The target was prefoldin subunit alpha 1 from Methanocaldococcus.

Target sequence: MENMAEDLRQKAMALEIYNQQLQMIQSEITSIRALKSEIMNSIKTIENIKADEETLIPVGPGVFLKAKIVDDKALIGVKSDIYVEKSFNEVIEDLKKSVEDLDKAEKEGMKKAEELAKAITALRKELQTEIQKAQQAQDKKQ

Starting minibinder: SKEEEIARLTRRLRSLRSQKRKEVSAMVEAAEELAEKGASPEEIAEGLAPYAKKIGSLWYQIIEALVELFEVLSS

Folding the sequences together gives this model.
Amino acid sequence: MENMAEDLRQKAMALEIYNQQLQMIQSEITSIRALKSEIMNSIKTIENIKADEETLIPVGPGVFLKAKIVDDKALIGVKSDIYVEKSFNEVIEDLKKSVEDLDKAEKEGMKKAEELAKAITALRKELQTEIQKAQQAQDKKQ
Amino acid sequence: SKEEEIARLTRRLRSLRSQKRKEVSAMVEAAEELAEKGASPEEIAEGLAPYAKKIGSLWYQIIEALVELFEVLSS
């Protein structure tokens, strides 16, 4: 009785942990997709910059500055507080590399999510079997 | 351990995202204050540059941490 109840509790806790991990992975995949969308928008903005013409420069979520661009180079962050000057074409290449890295992470995340979903299904079936065993053991004592 | 590394990266992501949200809010407030004072477009760009620099750094750190998290998850 107590050993079956403890086994059921431990399996229910494991199931909860797996569900929490799956939810975390799914949330981070959503974050990766949002980041890729941001990068693609930045690439489009840089591709459309024309010298000596007014353009809108995004400086935050929903925040734009009207500016004339007088240079074909930009500063890009490569580490915390480390910046290098690069041409617009070099910046676009670096941003595309970031998209490639995020694409790989997304694929690995989706694979891991599928593995966890299968493990959750298997653990749920095992838990149902343990509940049935506990019910049968209880019924025999009546 | 793998579980310790996942927990570390998850905490780091939470911290980086919180810092980025705070910095974005501060940038919006700074932009509003500069506009109220009648700052020129050049003065606004200069005043916002430190915020943009920090936001960009945090943005790349988030990407790096995400890539690392999924490398650990797939190892």
């Amino acid at each position: 009785m107590e050993n079956m109840a403890e086994d059921l509790r431990q399996k229910a806790m494991a199931l909860e942990i797996y569900n929490q991990q799956l939810q975390m992975i799914q949330s981070e995949i959503t974050s990766i997709r949002a980041l890729k969308s941001e990068i693609m928008n930045s690439i489009k903005t840089i591709e459309n910059i024309k010298a000596d013409e007014e353009t809108l420069i995004p400086v935050g979520p929903g925040v734009f500055l009207k500016a004339k661009i007088v240079d074909d180079k930009a500063l890009i962050g490569v580490k915390s507080d480390i910046y290098v000057e690069k041409s617009f074409n070099e910046v676009i290449e670096d941003l595309k590399k970031s998209v490639e890295d995020l694409d790989k992470a997304e694929k690995e995340g989706m694979k891991k999510a599928e593995e966890l979903a299968k493990a959750i299904t298997a653990l749920r079936k095992e838990l149902q079997t343990e509940i049935q065993k506990a019910q049968q053991a209880q019924d025999k004592k009546q | 351990s793998k579980e310790e590394e996942i927990a570390r990266l998850t905490r780091r992501l939470r911290s980086l995202r919180s810092q980025k949200r705070k910095e974005v809010s501060a940038m919006v407030e700074a932009a509003e204050e500069l506009a109220e004072k009648g700052a020129s477009p050049e003065e606004i760009a200069e005043g916002l540059a430190p915020y943009a620099k920090k936001i960009g750094s945090l943005w790349y750190q988030i990407i790096e941490a995400l890539v690392e998290l999924f490398e650990v998850l797939s190892s």

All structures and binding changes here came from a computer model's assessment of each variant, and none was measured.

## Variant 1: L48→Q, F70→N, S74→F

These mutations all lay in the binder's second helix. L48 had grazed target V59 and L65, F70 had nestled among target I25, E28, I32, A105 and G109, and S74 had rested on target E108. Predicted affinity fell sharply, and the binder could no longer be placed reliably. Putting a small polar amide into the largely nonpolar site of F70 was a plausible cause, though the other mutations may have contributed.

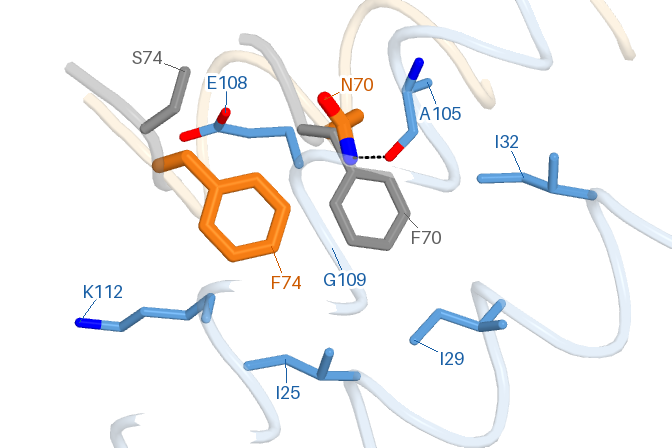
F70→N and S74→F beside target I25, I32, A105 and E108, with old side chains gray, new ones orange and target residues blue. These views use one predicted model apiece and draw its polar contacts as dashes; the text follows the consensus of the predictions, so the two can differ.

## Variant 2: A26→G

Binder A26, in the first helix, had made no lasting contact with the target. Glycine was predicted to be harmless but brought no gain, so the starting design remained the current lead. G26 also stayed clear of the target, suggesting that the lost methyl group mattered little.

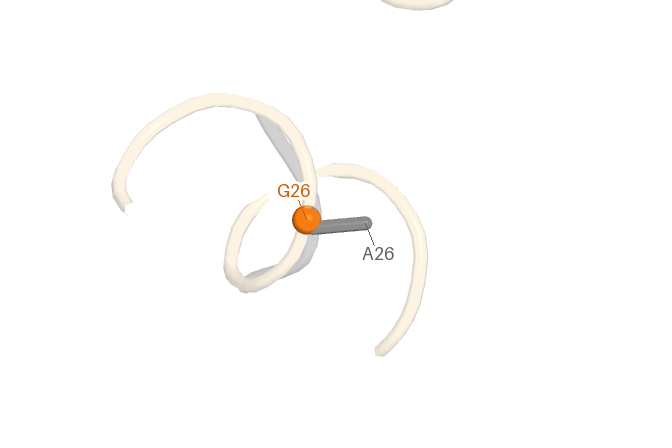
A26→G, with no target residue near enough to be drawn.

## Variant 3: L66→Y

L66, in the binder's second helix, had lain against target E28. Tyrosine was predicted to be very harmful. No dependable bound arrangement emerged, perhaps because the long, rigid ring did not fit the space that leucine had occupied.

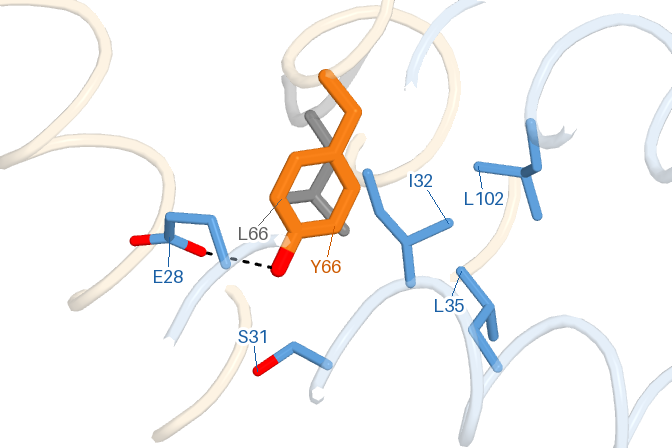
L66→Y with target E28, S31, I32, L35 and L102.

## Variant 4: Y60→R, I62→N, F70→L

Along the binder's second helix, Y60 had leaned on target I76, I62 had brushed target L35, and F70 had filled the site around target I25, I32 and A105. The combination sent predicted affinity far down and left the binding geometry uncertain. Replacing both aromatic rings and an isoleucine probably removed useful nonpolar surface, but the blame could not be divided.

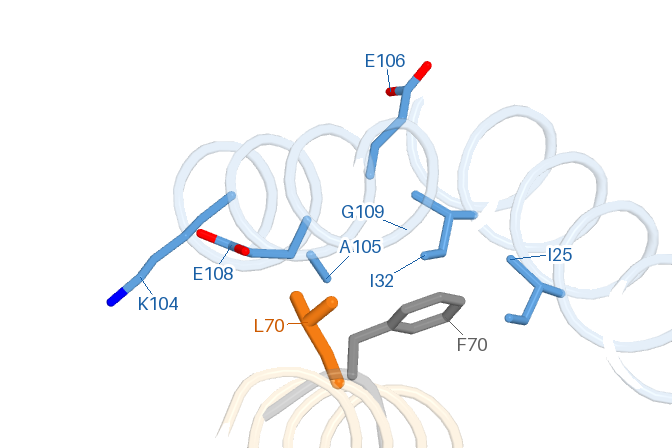
F70→L, with the variant laid onto the earlier design's pose, near target I25, I32, A105 and G109.

## Variant 5: L66→R

Arginine replaced the binder leucine that had sat against target E28. Predicted affinity dropped steeply, and the model found no convincing placement. Although arginine can pair with glutamate, target I32 and L35 were also close, and a long, charged side chain may have been costly to bury beside them.

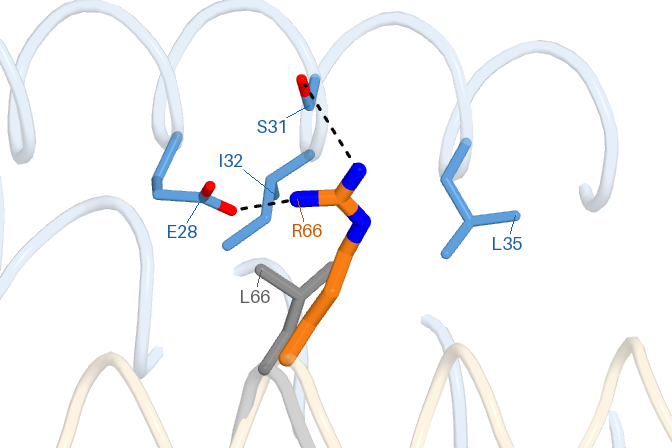
L66→R with target E28, S31, I32 and L35.

## Variant 6: A45→L, L66→A, V67→I

In the binder's second helix, A45 had lacked a regular partner, L66 had touched target E28, and V67 had touched target D101. Together the mutations were predicted to do great harm. The complex was too uncertain for new contacts to be read. Shortening L66 might have left a gap, but that change was not tested alone.

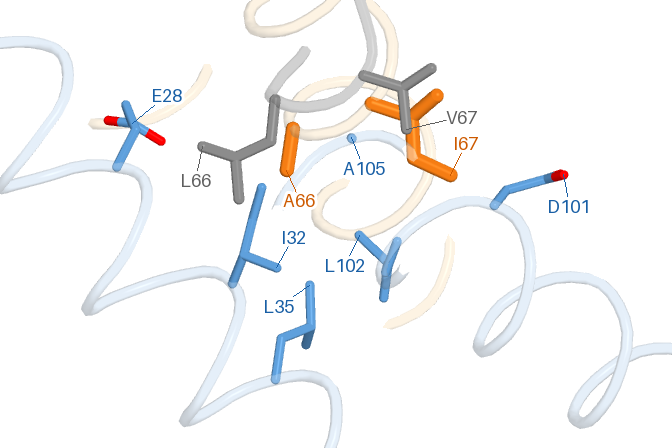
V67→I and L66→A near target E28, I32, D101 and L102.

## Variant 7: K53→L

Binder K53, in the second helix, had lain against target Y83 and made a backbone hydrogen bond with it. With leucine, predicted affinity rose, and this variant became the current lead. L53 lost the hydrogen bond but kept the packing against Y83 and added target L75. These strand residues offered an aromatic and aliphatic surface, which probably suited leucine better than a flexible, charged lysine.

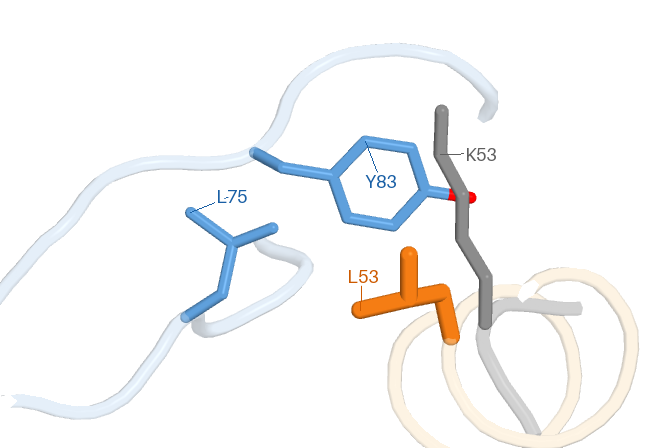
K53→L beside target L75 and Y83.

## Variant 8: V28→D, A35→M, L73→I

In the binder's first helix, V28 had skimmed target P61 and A35 had made no stable contact. In the second, L73 had rested on target M24 and I25. The set was predicted to be helpful, and all three mutations joined L53 in the current lead.

Neither D28 nor M35 of the binder engaged the target consistently, while I73 kept target I25 and traded M24 for K112. Binder K2 also no longer lay near the like charge of target K112. Better packing or less repulsion could have explained the gain, but no single mutation could be credited.

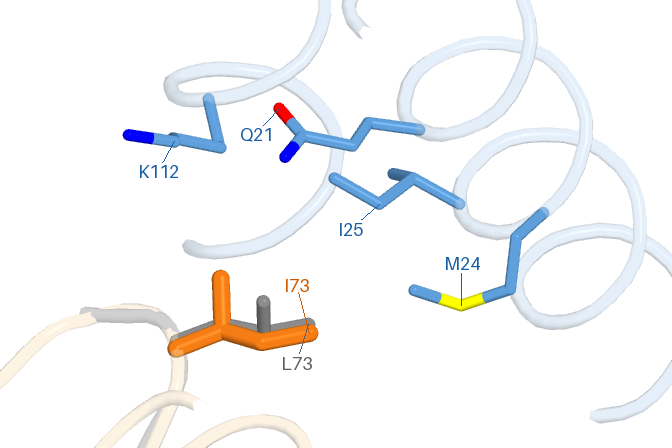
L73→I with target Q21, M24, I25 and K112.

## Variant 9: T10→L

T10, early in the binder's first helix, had lacked a consistent target partner. Leucine left predicted affinity about the same and was not kept. L10 did reach target M24, but this contact at the margin apparently added little.

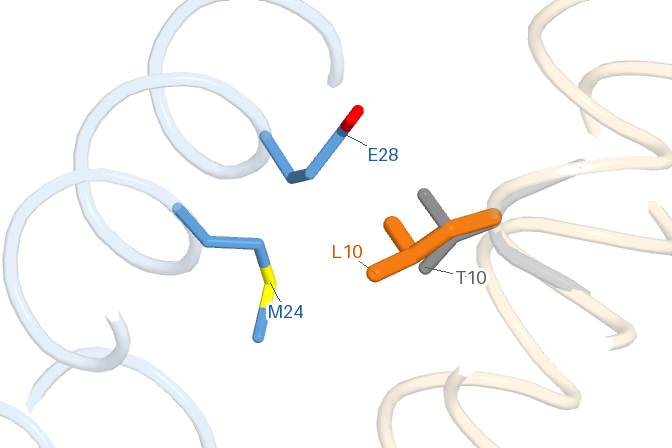
T10→L near target M24 and E28.

## Variant 10: L66→F

Phenylalanine took the place of binder L66, the neighbor of target E28. A large fall in predicted affinity followed. The ring touched target E28, S31, I32, L35 and L102, and new contacts elsewhere included a salt bridge from binder K20 to target E38. However, binder R17 lost its hydrogen bond to target S31, and binder S74 came off target E108. As suspected for tyrosine and arginine, the larger side chain may have disturbed how the helices sat together, so extra contacts did not mean a better fit.

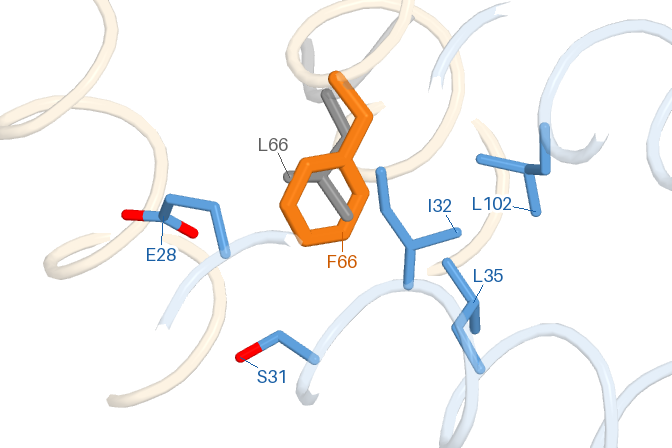
L66→F among target E28, S31, I32, L35 and L102.

## Variant 11: L13→N

Binder L13, in the first helix, had only grazed target E28. Asparagine was predicted to be strongly harmful. N13 grazed the same residue, while binder K20, I63 and L69 gained contacts with target E38, S98 and E28, respectively. The contacts did not explain the loss. Leucine may have supported the binder's own helical structure, a role to which asparagine is poorly suited.

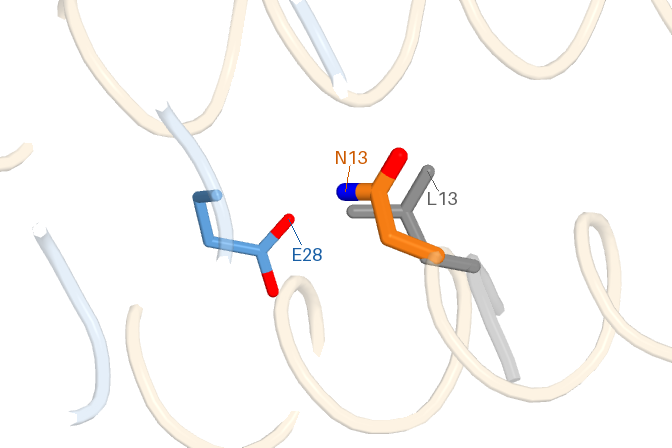
L13→N beside target E28.

## Variant 12: L13→H, R17→Y, I63→M

Binder L13 had lightly touched target E28, and R17, a turn further along, had formed a salt bridge with E28 and a hydrogen bond to target S31. In the second helix, I63 had pressed against target L35 and L102. Predicted affinity fell far below that of the current lead.

H13 hydrogen-bonded to E28 and M63 kept the partners of isoleucine, but Y17 held no lasting contact. Binder W59 and I73 also lost target L95 and I25, respectively. The missing arginine interactions were a likely factor, although this variant could not separate them from the other changes.

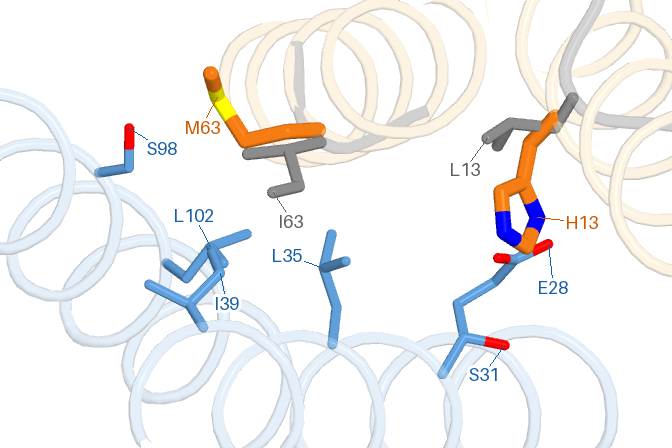
I63→M and L13→H with target E28, S31, L35 and L102.

## Variant 13: K54→E, Y60→G, I73→L

On the binder's second helix, K54 had brushed target D81 and Y83, Y60 had covered target I76 and L95, and I73 had met target I25 and K112. Predicted affinity fell. E54 just reached target S80, G60 had no steady partner, and L73 returned to target M24 and I25. Exchanging an aromatic ring for glycine could have cost both packing and helix stability, though the charge reversal or the return to leucine might also have mattered.

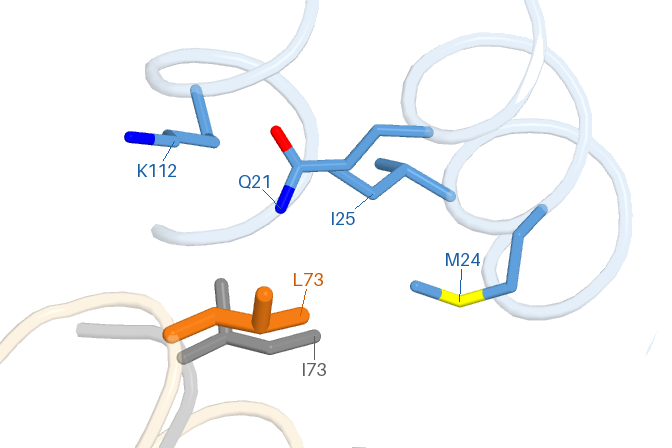
I73→L with target Q21, M24, I25 and K112.

## Variant 14: D28→N, L53→M, L66→A

Binder D28 had made no regular contact, L53 had sat on target L75 and Y83, and L66 had adjoined target E28. These mutations were predicted to be very harmful. N28 reached target P61, M53 regained the backbone hydrogen bond with Y83 but lost L75, and A66 only skimmed target I32 and L102. Among other shifts, binder R17 lost its bond to target S31. Both variants containing A66 had now fared badly, hinting that alanine was too small, but each carried other mutations.

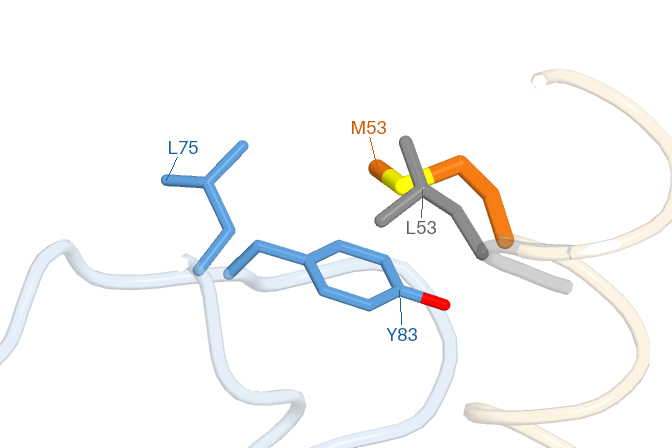
L53→M beside target L75 and Y83.

## Variant 15: L69→M

L69, in the binder's second helix, had made glancing contact with target M24 and E28. Methionine was predicted to be neutral, and the current lead stood. M69 lay more fully against both residues, but any benefit may have been offset by the cost of ordering a more flexible side chain.

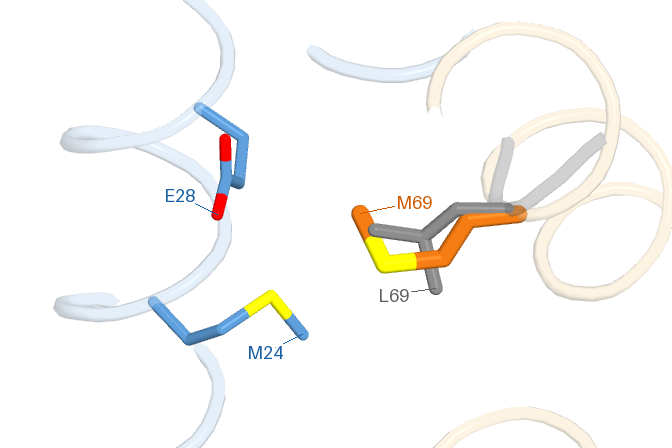
L69→M near target M24 and E28.

## Variant 16: L13→I

Binder L13, which had just reached target E28, was exchanged for its isomer. Predicted affinity declined, though less than with asparagine. I13 made no persistent target contact. Isoleucine is still nonpolar but branches next to the backbone, so both results were consistent with a need for leucine's shape and helix preference.

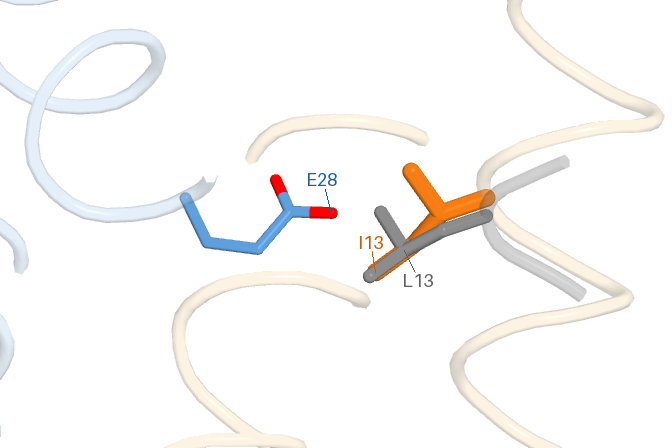
L13→I beside target E28.

## Variant 17: E71→H

Near the end of the binder's second helix, E71 had brushed target E108. Predicted affinity hardly moved with histidine, which was not carried forward. H71 touched E108 just as lightly, suggesting that the original like charges had caused little repulsion to relieve.

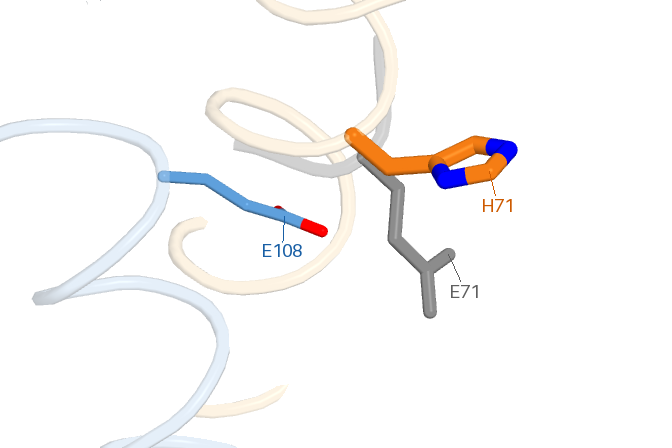
E71→H beside target E108.

## Variant 18: R17→G

Binder R17 had held target E28 through a salt bridge and target S31 through a hydrogen bond. Removing its side chain lowered predicted affinity greatly. G17 kept neither interaction, and new contacts from binder K20 to target E38 and binder L69 to target E28 did not compensate. This single mutation supported an anchoring role for arginine, although glycine may also have loosened the first helix.

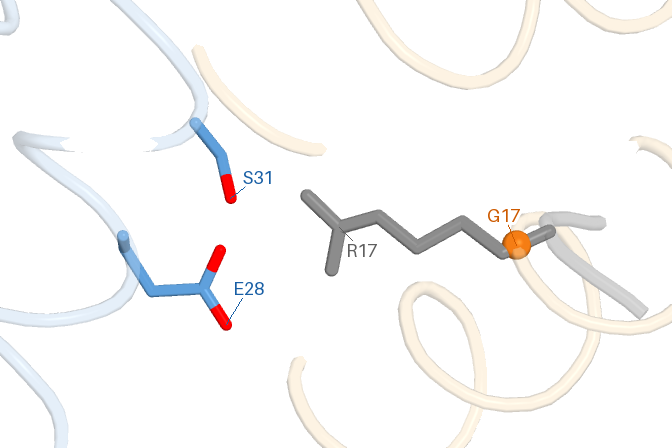
R17→G with target E28 and S31.

## The final design and what the target wants

The best design was variant 8, which carried V28→D, A35→M, K53→L and L73→I. Its predicted affinity was far above that of the start, and its interface was modelled with confidence.

Final sequence: SKEEEIARLTRRLRSLRSQKRKEVSAMDEAAEELMEKGASPEEIAEGLAPYALKIGSLWYQIIEALVELFEVISS

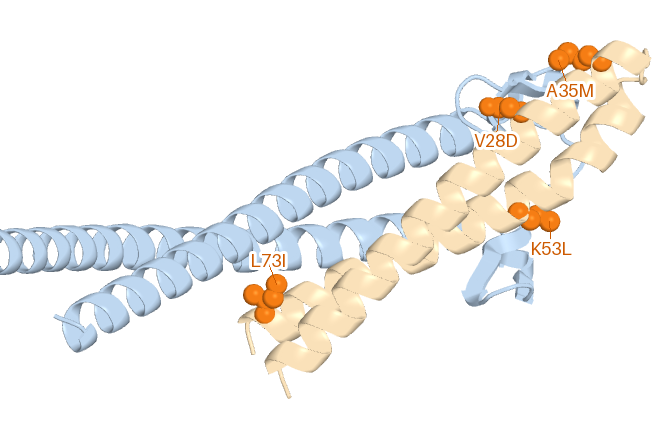
The whole final complex, with the target pale blue, the binder pale orange and side chains that differ from the start as orange spheres.

The predictions favored a long, mostly nonpolar face on the binder's second helix. Binder W59 lay against target L35, I39 and L95 and hydrogen-bonded to E38. Binder Y60 covered target I76 and L95, I63 met target L35 and L102, and F70 occupied the site around target I25, I32 and A105. The case for these aromatic and aliphatic side chains rested on modelled contacts and combined mutations, and W59 was never varied. Binder I73, against target I25 and K112, was likewise favored only as part of a set.

Single mutations gave firmer guidance. The predictions favored leucine at binder position 53 against target L75 and Y83, arginine at 17 for target E28 and S31, and leucine at both 13 and 66. They disfavored aromatic rings or arginine at 66, asparagine or isoleucine at 13, and loss of the side chain at 17. Added contact at binder positions 10 and 69 brought no clear predicted gain.